The binder covers a protruding turn on primosomal replication protein N from a Betaproteobacteria bacterium, together with the strands on either side. This surface has a nonpolar middle, exposed backbone groups and charged edges. All structures are computed, and every gain or loss in binding is a prediction that no experiment has checked.

Target sequence: MGPESNSVSLQAVLLSMQSLRYTPGGVAMIDAVLSHRSTQREGGHPRQVELDMSARFADRAAEQLSRTPLGSVLRVQGFLAPRRRGSKSVLLHVTEFQQDPTPASLSGSV

Starting binder, a 93-residue minibinder: QFKLSKKGRKGLSPREREILKQAEINFDLWKKRNPNQIEELRALKAANGGRLSYQDLEDFFKEPVKPKSMSPKDEETFMRLFILIAKEWINSQ

The predicted pose of the binder on its target:
Amino acid sequence: MGPESNSVSLQAVLLSMQSLRYTPGGVAMIDAVLSHRSTQREGGHPRQVELDMSARFADRAAEQLSRTPLGSVLRVQGFLAPRRRGSKSVLLHVTEFQQDPTPASLSGSV
Amino acid sequence: QFKLSKKGRKGLSPREREILKQAEINFDLWKKRNPNQIEELRALKAANGGRLSYQDLEDFFKEPVKPKSMSPKDEETFMRLFILIAKEWINSQ
Repeated sequence: MGPESNSVSLQAVLLSMQSLRYTPGGVAMIDAVLSHRSTQREGGHPRQVELDMSARFADRAAEQLSRTPLGSVLRVQGFLAPRRRGSKSVLLHVTEFQQDPTPASLSGSV
Repeated sequence: QFKLSKKGRKGLSPREREILKQAEINFDLWKKRNPNQIEELRALKAANGGRLSYQDLEDFFKEPVKPKSMSPKDEETFMRLFILIAKEWINSQ
């Protein structure tokens, strides 16, 4: 049927984004950086994770992102692919996202 | 609206000429909607001695995102014709 799973869910801060652009086919595109910070468990032990992920938003997701303030907390869903055929660099292709409300812990460093 | 030259149209099938009309429309829209990419293209032209080859344009437009309503064969034709239009345009500037 289709390929095996390639699915990423990530909660991250919208750190930066490039200008909205359009492909020759008229598809909206934005390249952005998503900043993720969390504590995960690995082998029963806590592991602090700090990650800045290069992401590409296309079509409806790009237009939605263009209206999204920097610093917003997003829950994104997408898939990974090499930046180019054969590249060791990966890019997160975001297929959909939702903006989270600002949690008190994030806004409340007071 | 920039149109592909008569020489550039030579040998195109009736289907390819139909796709060409859409590519010319899309190129005009692309120019209006992508001022930053136009500046990048101009800089690339200057860096390449004032002229860009087909391969230079193909590399520049190497985006993986495709028109949703187009068959793979028609998409290949569209992109080839779009690149030819862009090449004639940038080298005439």

At the start, binder Phe61, Phe78, Met79 and Phe82 surround target Pro24 in the turn, and binder Asn26 hydrogen-bonds to that proline's backbone. Binder Trp30, Arg33 and Asn34 engage target Tyr22, while binder Val65 rests on target Val27 and Met29. At the edges, binder Glu63 pairs with target Arg21 and Arg56, and binder Lys68 with target Asp59. All substitutions below are in the binder.

## Step 1: K62N

K62N is predicted to stabilize the complex. In this binder loop, Lys62 has no persistent contact, whereas asparagine lightly touches target Arg84. Removing a positive charge beside an arginine may ease repulsion. The substitution is kept.

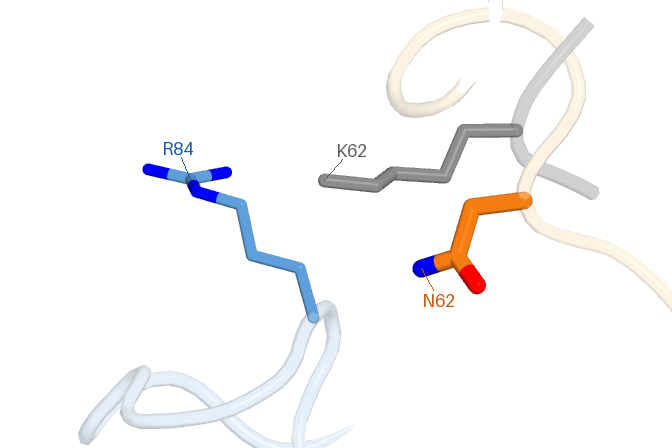
K62N beside target Arg84, with the old side chain in gray, the new one in orange and target residues in blue. The close-ups each come from a single predicted structure, whose polar contacts are dashed; only those that persist from model to model count as bonds in the text.

## Step 2: W30F+P64K+F82W

With W30F+P64K+F82W, the binder is far less likely to bind, by the model, and cannot be placed reliably. Phenylalanine cannot make the hydrogen bond from Trp30, in helix 1, to the backbone of target Tyr22. Tryptophan may crowd target Pro24, and losing Pro64 may loosen a binder loop. The effects cannot be separated, and the variant is dropped.

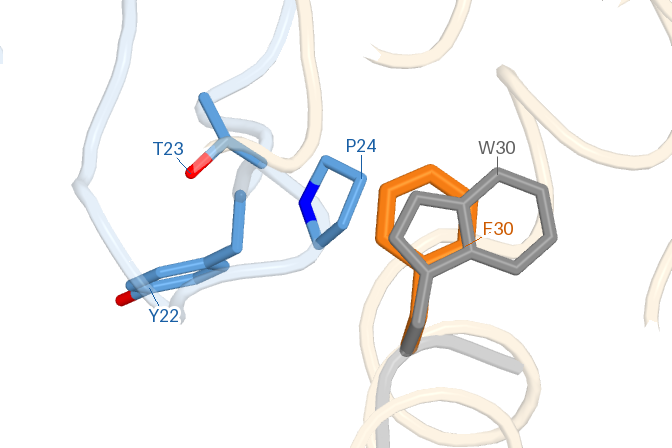
W30F near target Tyr22, Thr23 and Pro24, with the variant laid onto the earlier pose.

## Step 3: R33E

R33E is predicted to destabilize the complex and is rejected. Arg33, in helix 1, lies against target Tyr22, but the variant's position is uncertain. A long, cationic side chain probably suits the aromatic ring better than a short acid does.

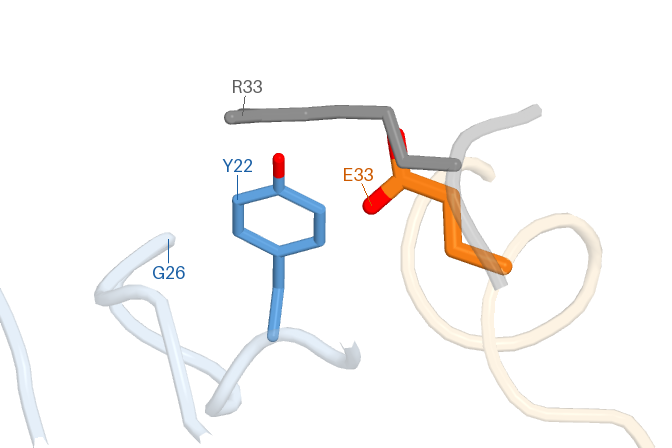
R33E with target Tyr22 and Gly26.

## Step 4: W30Y

W30Y makes the design more likely to bind, by the model, and is carried forward. The tryptophan's hydrogen bond to the target Tyr22 backbone gives way to tyrosine packing against target Thr23 and Pro24. That bond is thus dispensable, and the smaller ring may fit the turn better.

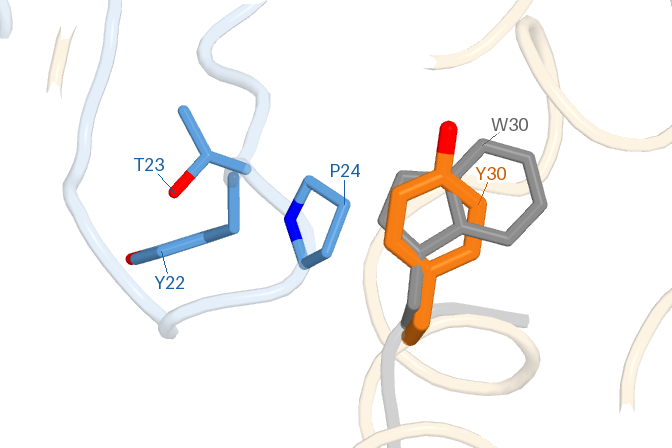
W30Y with target Tyr22, Thr23 and Pro24.

## Step 5: D28E+F61L+T77I

D28E+F61L+T77I leaves predicted stability about the same, so the best design so far stands. In helix 3, Leu61 only grazes target Pro24, where phenylalanine sat firmly, and binder Val65 loses target Val27 and Met29. Positions 28 and 77 make no lasting contact with either side chain. The thinner packing is apparently tolerated or offset.

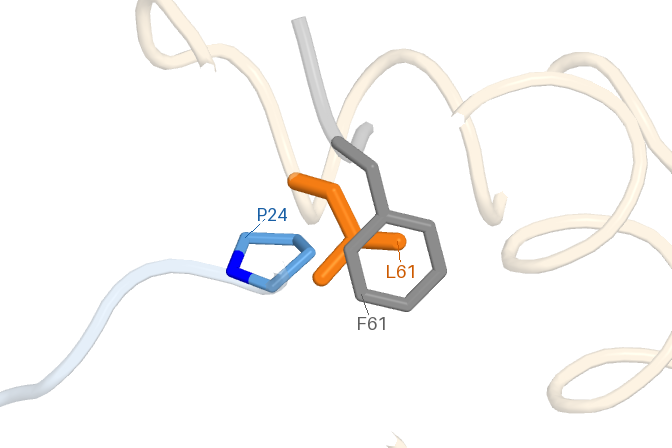
F61L beside target Pro24.

## Step 6: K31I+F61L+K68L

K31I+F61L+K68L is about as likely to bind as the best design so far, by the model, and is not adopted. Leu61 again just brushes target Pro24, and position 31 stays out of contact. Loop residue Lys68, which by now has no steady partner, becomes a leucine that meets target Gly25, while binder Val65 loses target Val27. These changes may cancel.

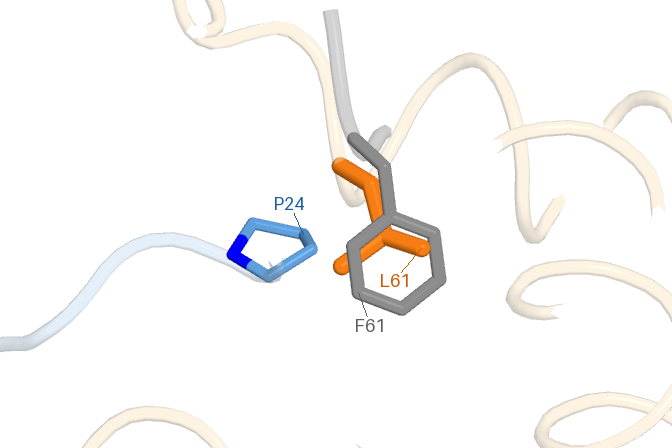
F61L and target Pro24.

## Step 7: Q37D

Q37D is predicted to destabilize the complex and is discarded. Gln37, in helix 2, packs against target Arg21, and aspartate replaces this with a salt bridge. Binder Val65 loses target Val27, but that also happens in neutral steps, so the contacts do not explain the result well. An exposed ion pair may not repay the cost of shedding water.

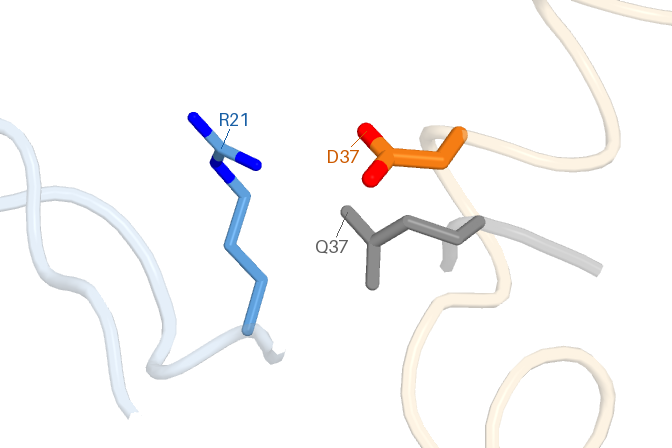
Q37D beside target Arg21.

## Step 8: N34L+E63Q+M79W

N34L+E63Q+M79W is predicted to destabilize the complex severely, leaving no dependable binding mode. Leucine cannot reproduce the hydrogen bond from loop residue Asn34 to the target Tyr22 backbone. Glutamine removes the charge that pairs Glu63 with target Arg21, and tryptophan adds bulk where Met79 meets target Pro24. Any of these could be responsible, and none is kept.

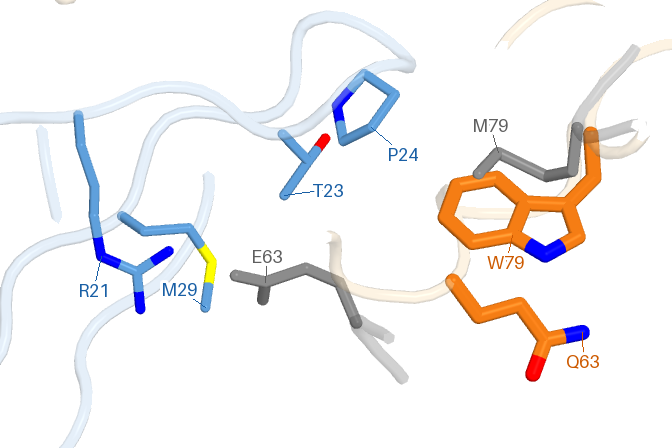
E63Q and M79W with target Arg21, Thr23, Pro24 and Met29, the variant laid onto the earlier pose.

## Step 9: N26W+N34I+V65Q

N26W+N34I+V65Q is much less likely to bind, by the model, and is set aside without a trustworthy structure. It removes the asparagines that hydrogen-bond to the backbone of target Pro24 and Tyr22. It also puts a polar amide where Val65 covers nonpolar target Val27 and Met29. Each change is a plausible cause.

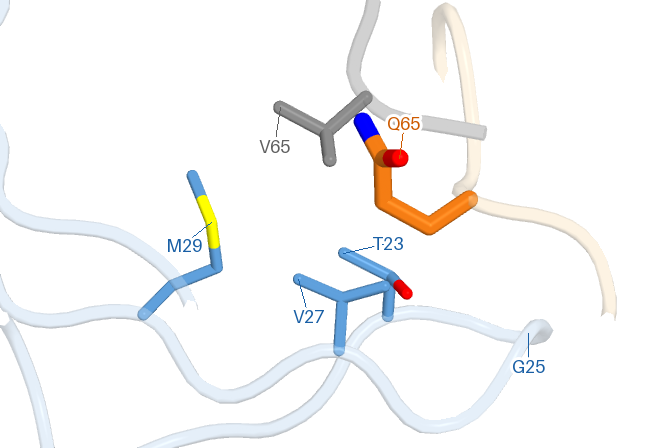
V65Q near target Thr23, Gly25, Val27 and Met29, with the variant laid onto the earlier pose.

## Step 10: F78V

F78V is predicted to destabilize the complex, so Phe78 stays. From helix 4, its ring packs against target Pro24, which valine seems too short to reach. The hydrogen bond from binder Asn26 to Pro24 also disappears, as does the contact of binder Val65 with target Met29. The ring may therefore help seat the whole turn.

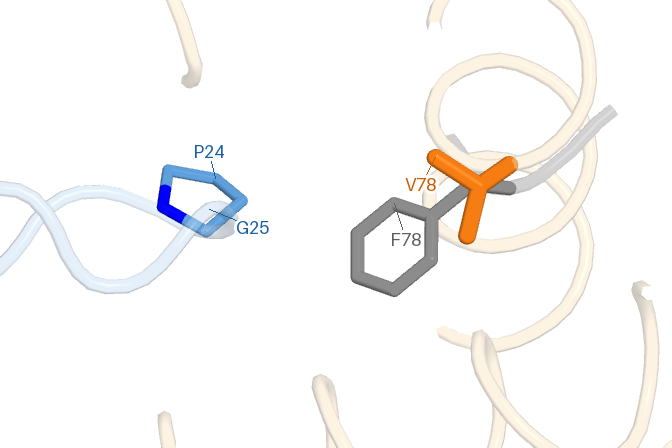
F78V with target Pro24 and Gly25.

## Step 11: N34Y+V65L+F82I

For N34Y+V65L+F82I, the model finds binding far less likely and settles on no clear arrangement. Tyrosine replaces the small amide bonded to target Tyr22, leucine enlarges the side chain over target Val27 and Met29, and isoleucine takes a ring away from target Pro24. No single cause is isolated, and the variant is dropped.

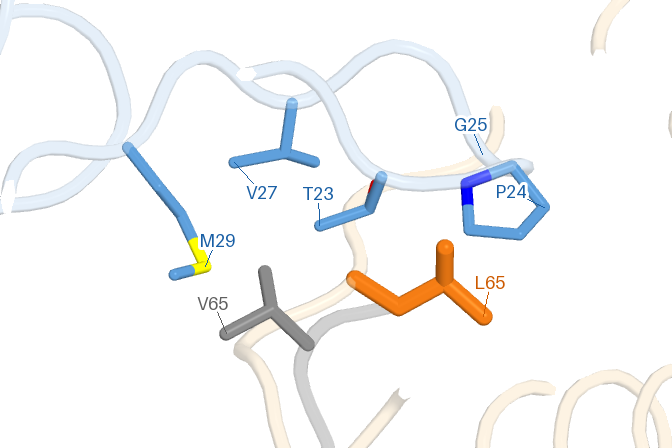
V65L with target Thr23, Pro24, Gly25, Val27 and Met29.

## Step 12: N34R

N34R alone is predicted to destabilize the complex greatly and is rejected. Asn34 both packs against target Tyr22 and bonds to its backbone, while the arginine variant has no reliable placement. Arginine can donate hydrogen bonds, so size and geometry probably matter here. Losing Asn34 could also account for steps 8, 9 and 11, although their other substitutions may contribute.

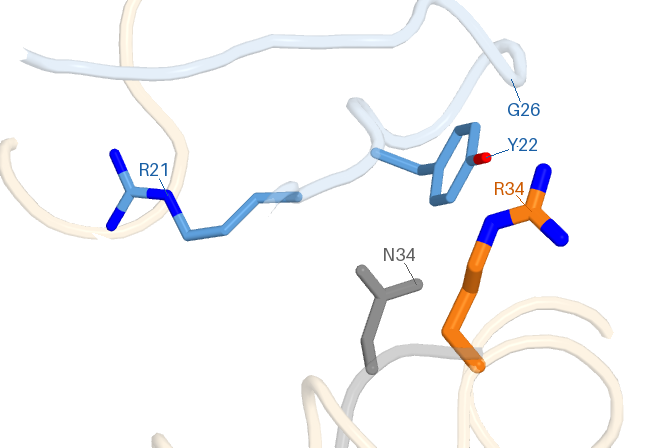
N34R with target Arg21, Tyr22 and Gly26.

## Step 13: K68Y

K68Y has essentially no effect on predicted stability and is not kept. Lysine has no steady contact here, and tyrosine only skims target Val27, which binder Val65 loses. This loop position appears to be peripheral.

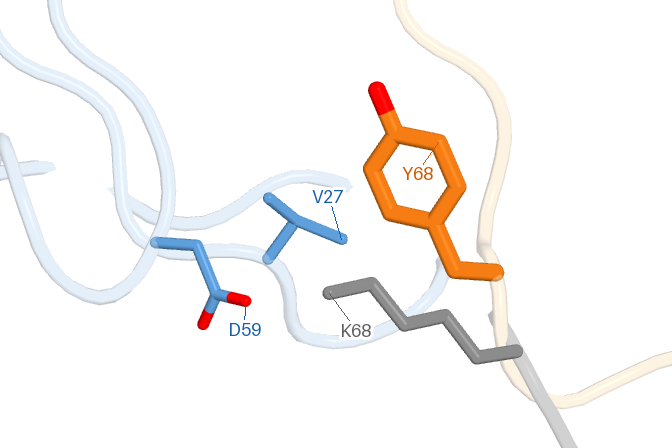
K68Y with target Val27 and Asp59.

## Step 14: R33H+E63R+F78M

R33H+E63R+F78M is far less likely to bind, by the model, and is discarded with its position unresolved. Histidine shortens the side chain on target Tyr22, arginine reverses the charge facing target Arg21, and methionine removes a ring from target Pro24. Charge repulsion and poorer packing are both plausible, but their shares are unknown.

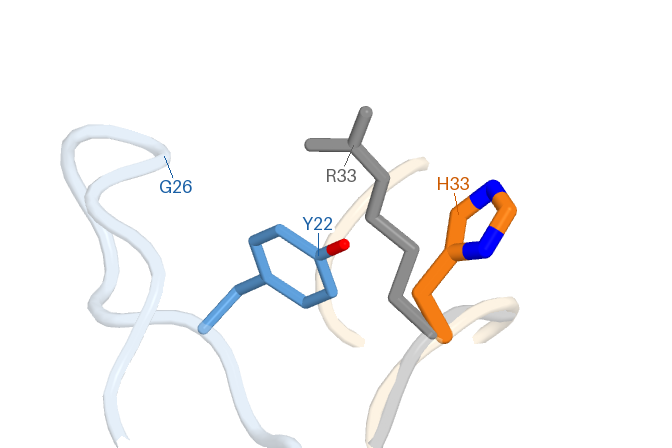
R33H near target Tyr22 and Gly26, with the variant laid onto the earlier pose.

## Step 15: D28E+A47K+E75Y

D28E+A47K+E75Y is predicted to stabilize the complex and becomes the best design so far. Position 75, in helix 4, goes from no steady contact to a light touch on target Gly25. Positions 28 and 47 remain out of contact. So small a change hardly explains the gain, and no one substitution can be credited.

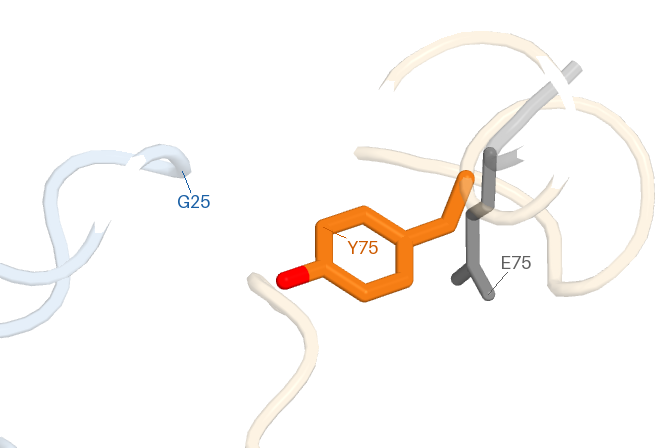
E75Y beside target Gly25.

## Step 16: K21E+F61L+A86L

With K21E+F61L+A86L, binding is more likely, by the model, and all three are retained. Leu61 now packs against target Pro24 as phenylalanine did, while binder positions 21 and 86 make no lasting contact before or after. Binder Asn36 gains a hydrogen bond to target Ser19, and binder Asn62 gains one to the backbone of target Arg83. Binder Pro64 replaces Glu63 against target Thr23. The binder may have settled differently, but F61L also appears in two neutral steps, so the gain belongs to the combination.

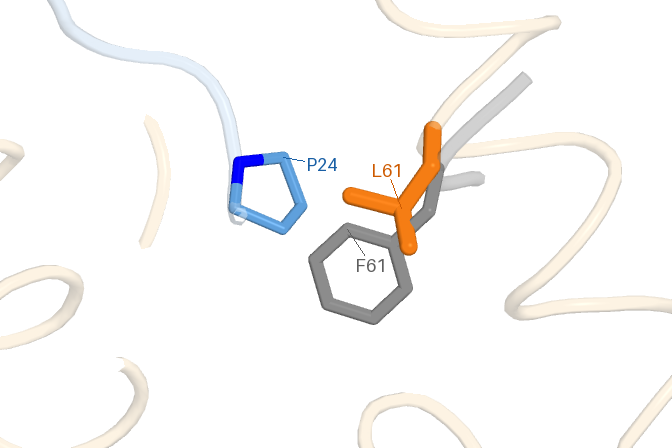
F61L next to target Pro24.

## Step 17: Y30L+F60M+F82M

Y30L+F60M+F82M is predicted to destabilize the complex sharply, yields no convincing structure and is rejected. It removes the Tyr30 ring from target Thr23 and Pro24, and the Phe82 ring from Pro24. Phe60 has no steady target contact but may support the binder's fold. Flexible side chains may enclose the proline less well, though the three effects remain entangled.

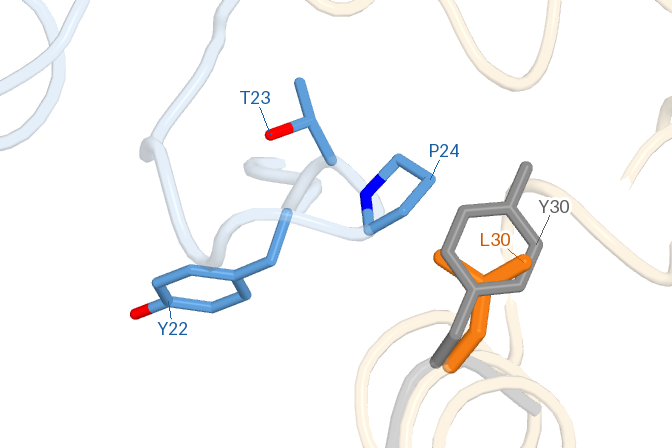
Y30L with target Tyr22, Thr23 and Pro24.

## The final design

The best design overall is that of step 16, carrying K21E+D28E+W30Y+A47K+F61L+K62N+E75Y+A86L. It is far more likely to bind than the starting design, by the model, and its interface is predicted with confidence.

Final binder: QFKLSKKGRKGLSPREREILEQAEINFELYKKRNPNQIEELRALKAKNGGRLSYQDLEDFLNEPVKPKSMSPKDYETFMRLFILILKEWINSQ

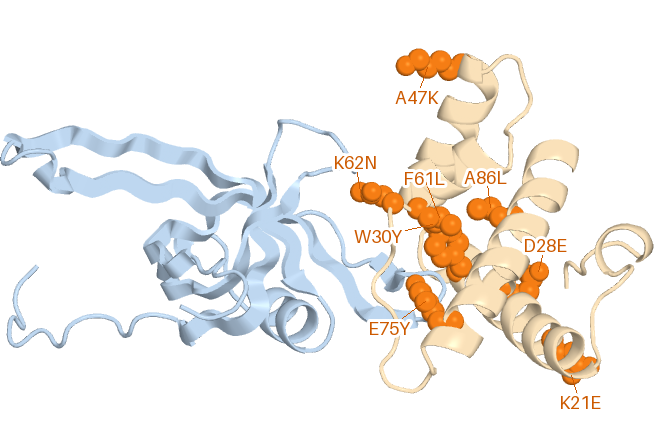
The final complex, with the target in pale blue, the binder in pale orange and side chains that differ from the start as orange spheres.

## What the predictions favor

The predictions favor a close, largely nonpolar pocket around target Pro24, formed by binder Tyr30, Leu61, Pro64, Phe78, Met79 and Phe82. Tyrosine is preferred to tryptophan at 30, and phenylalanine to valine at 78, while 61 accepts leucine or phenylalanine. Every variant altering Phe82 fares poorly, though always alongside other substitutions. Binder Val65 and Pro67 extend the nonpolar cover over target Val27.

Small amides suit the target's exposed backbone: binder Asn34 at Tyr22, Asn26 at Pro24 and Asn62 at Arg83. Asn34 has the strongest support, since every variant replacing it is predicted to be far worse. Binder Arg33 adds a long side chain against target Tyr22.

At the arginine-rich edge, the predictions favor neutral polar residues at binder positions 37 and 62. They are also consistent with keeping an acid at 63, which finally pairs with target Arg85. They argue against bulky replacements for Asn34, a small side chain at 78, and acids at 33 or 37, even where the acid forms a new salt bridge.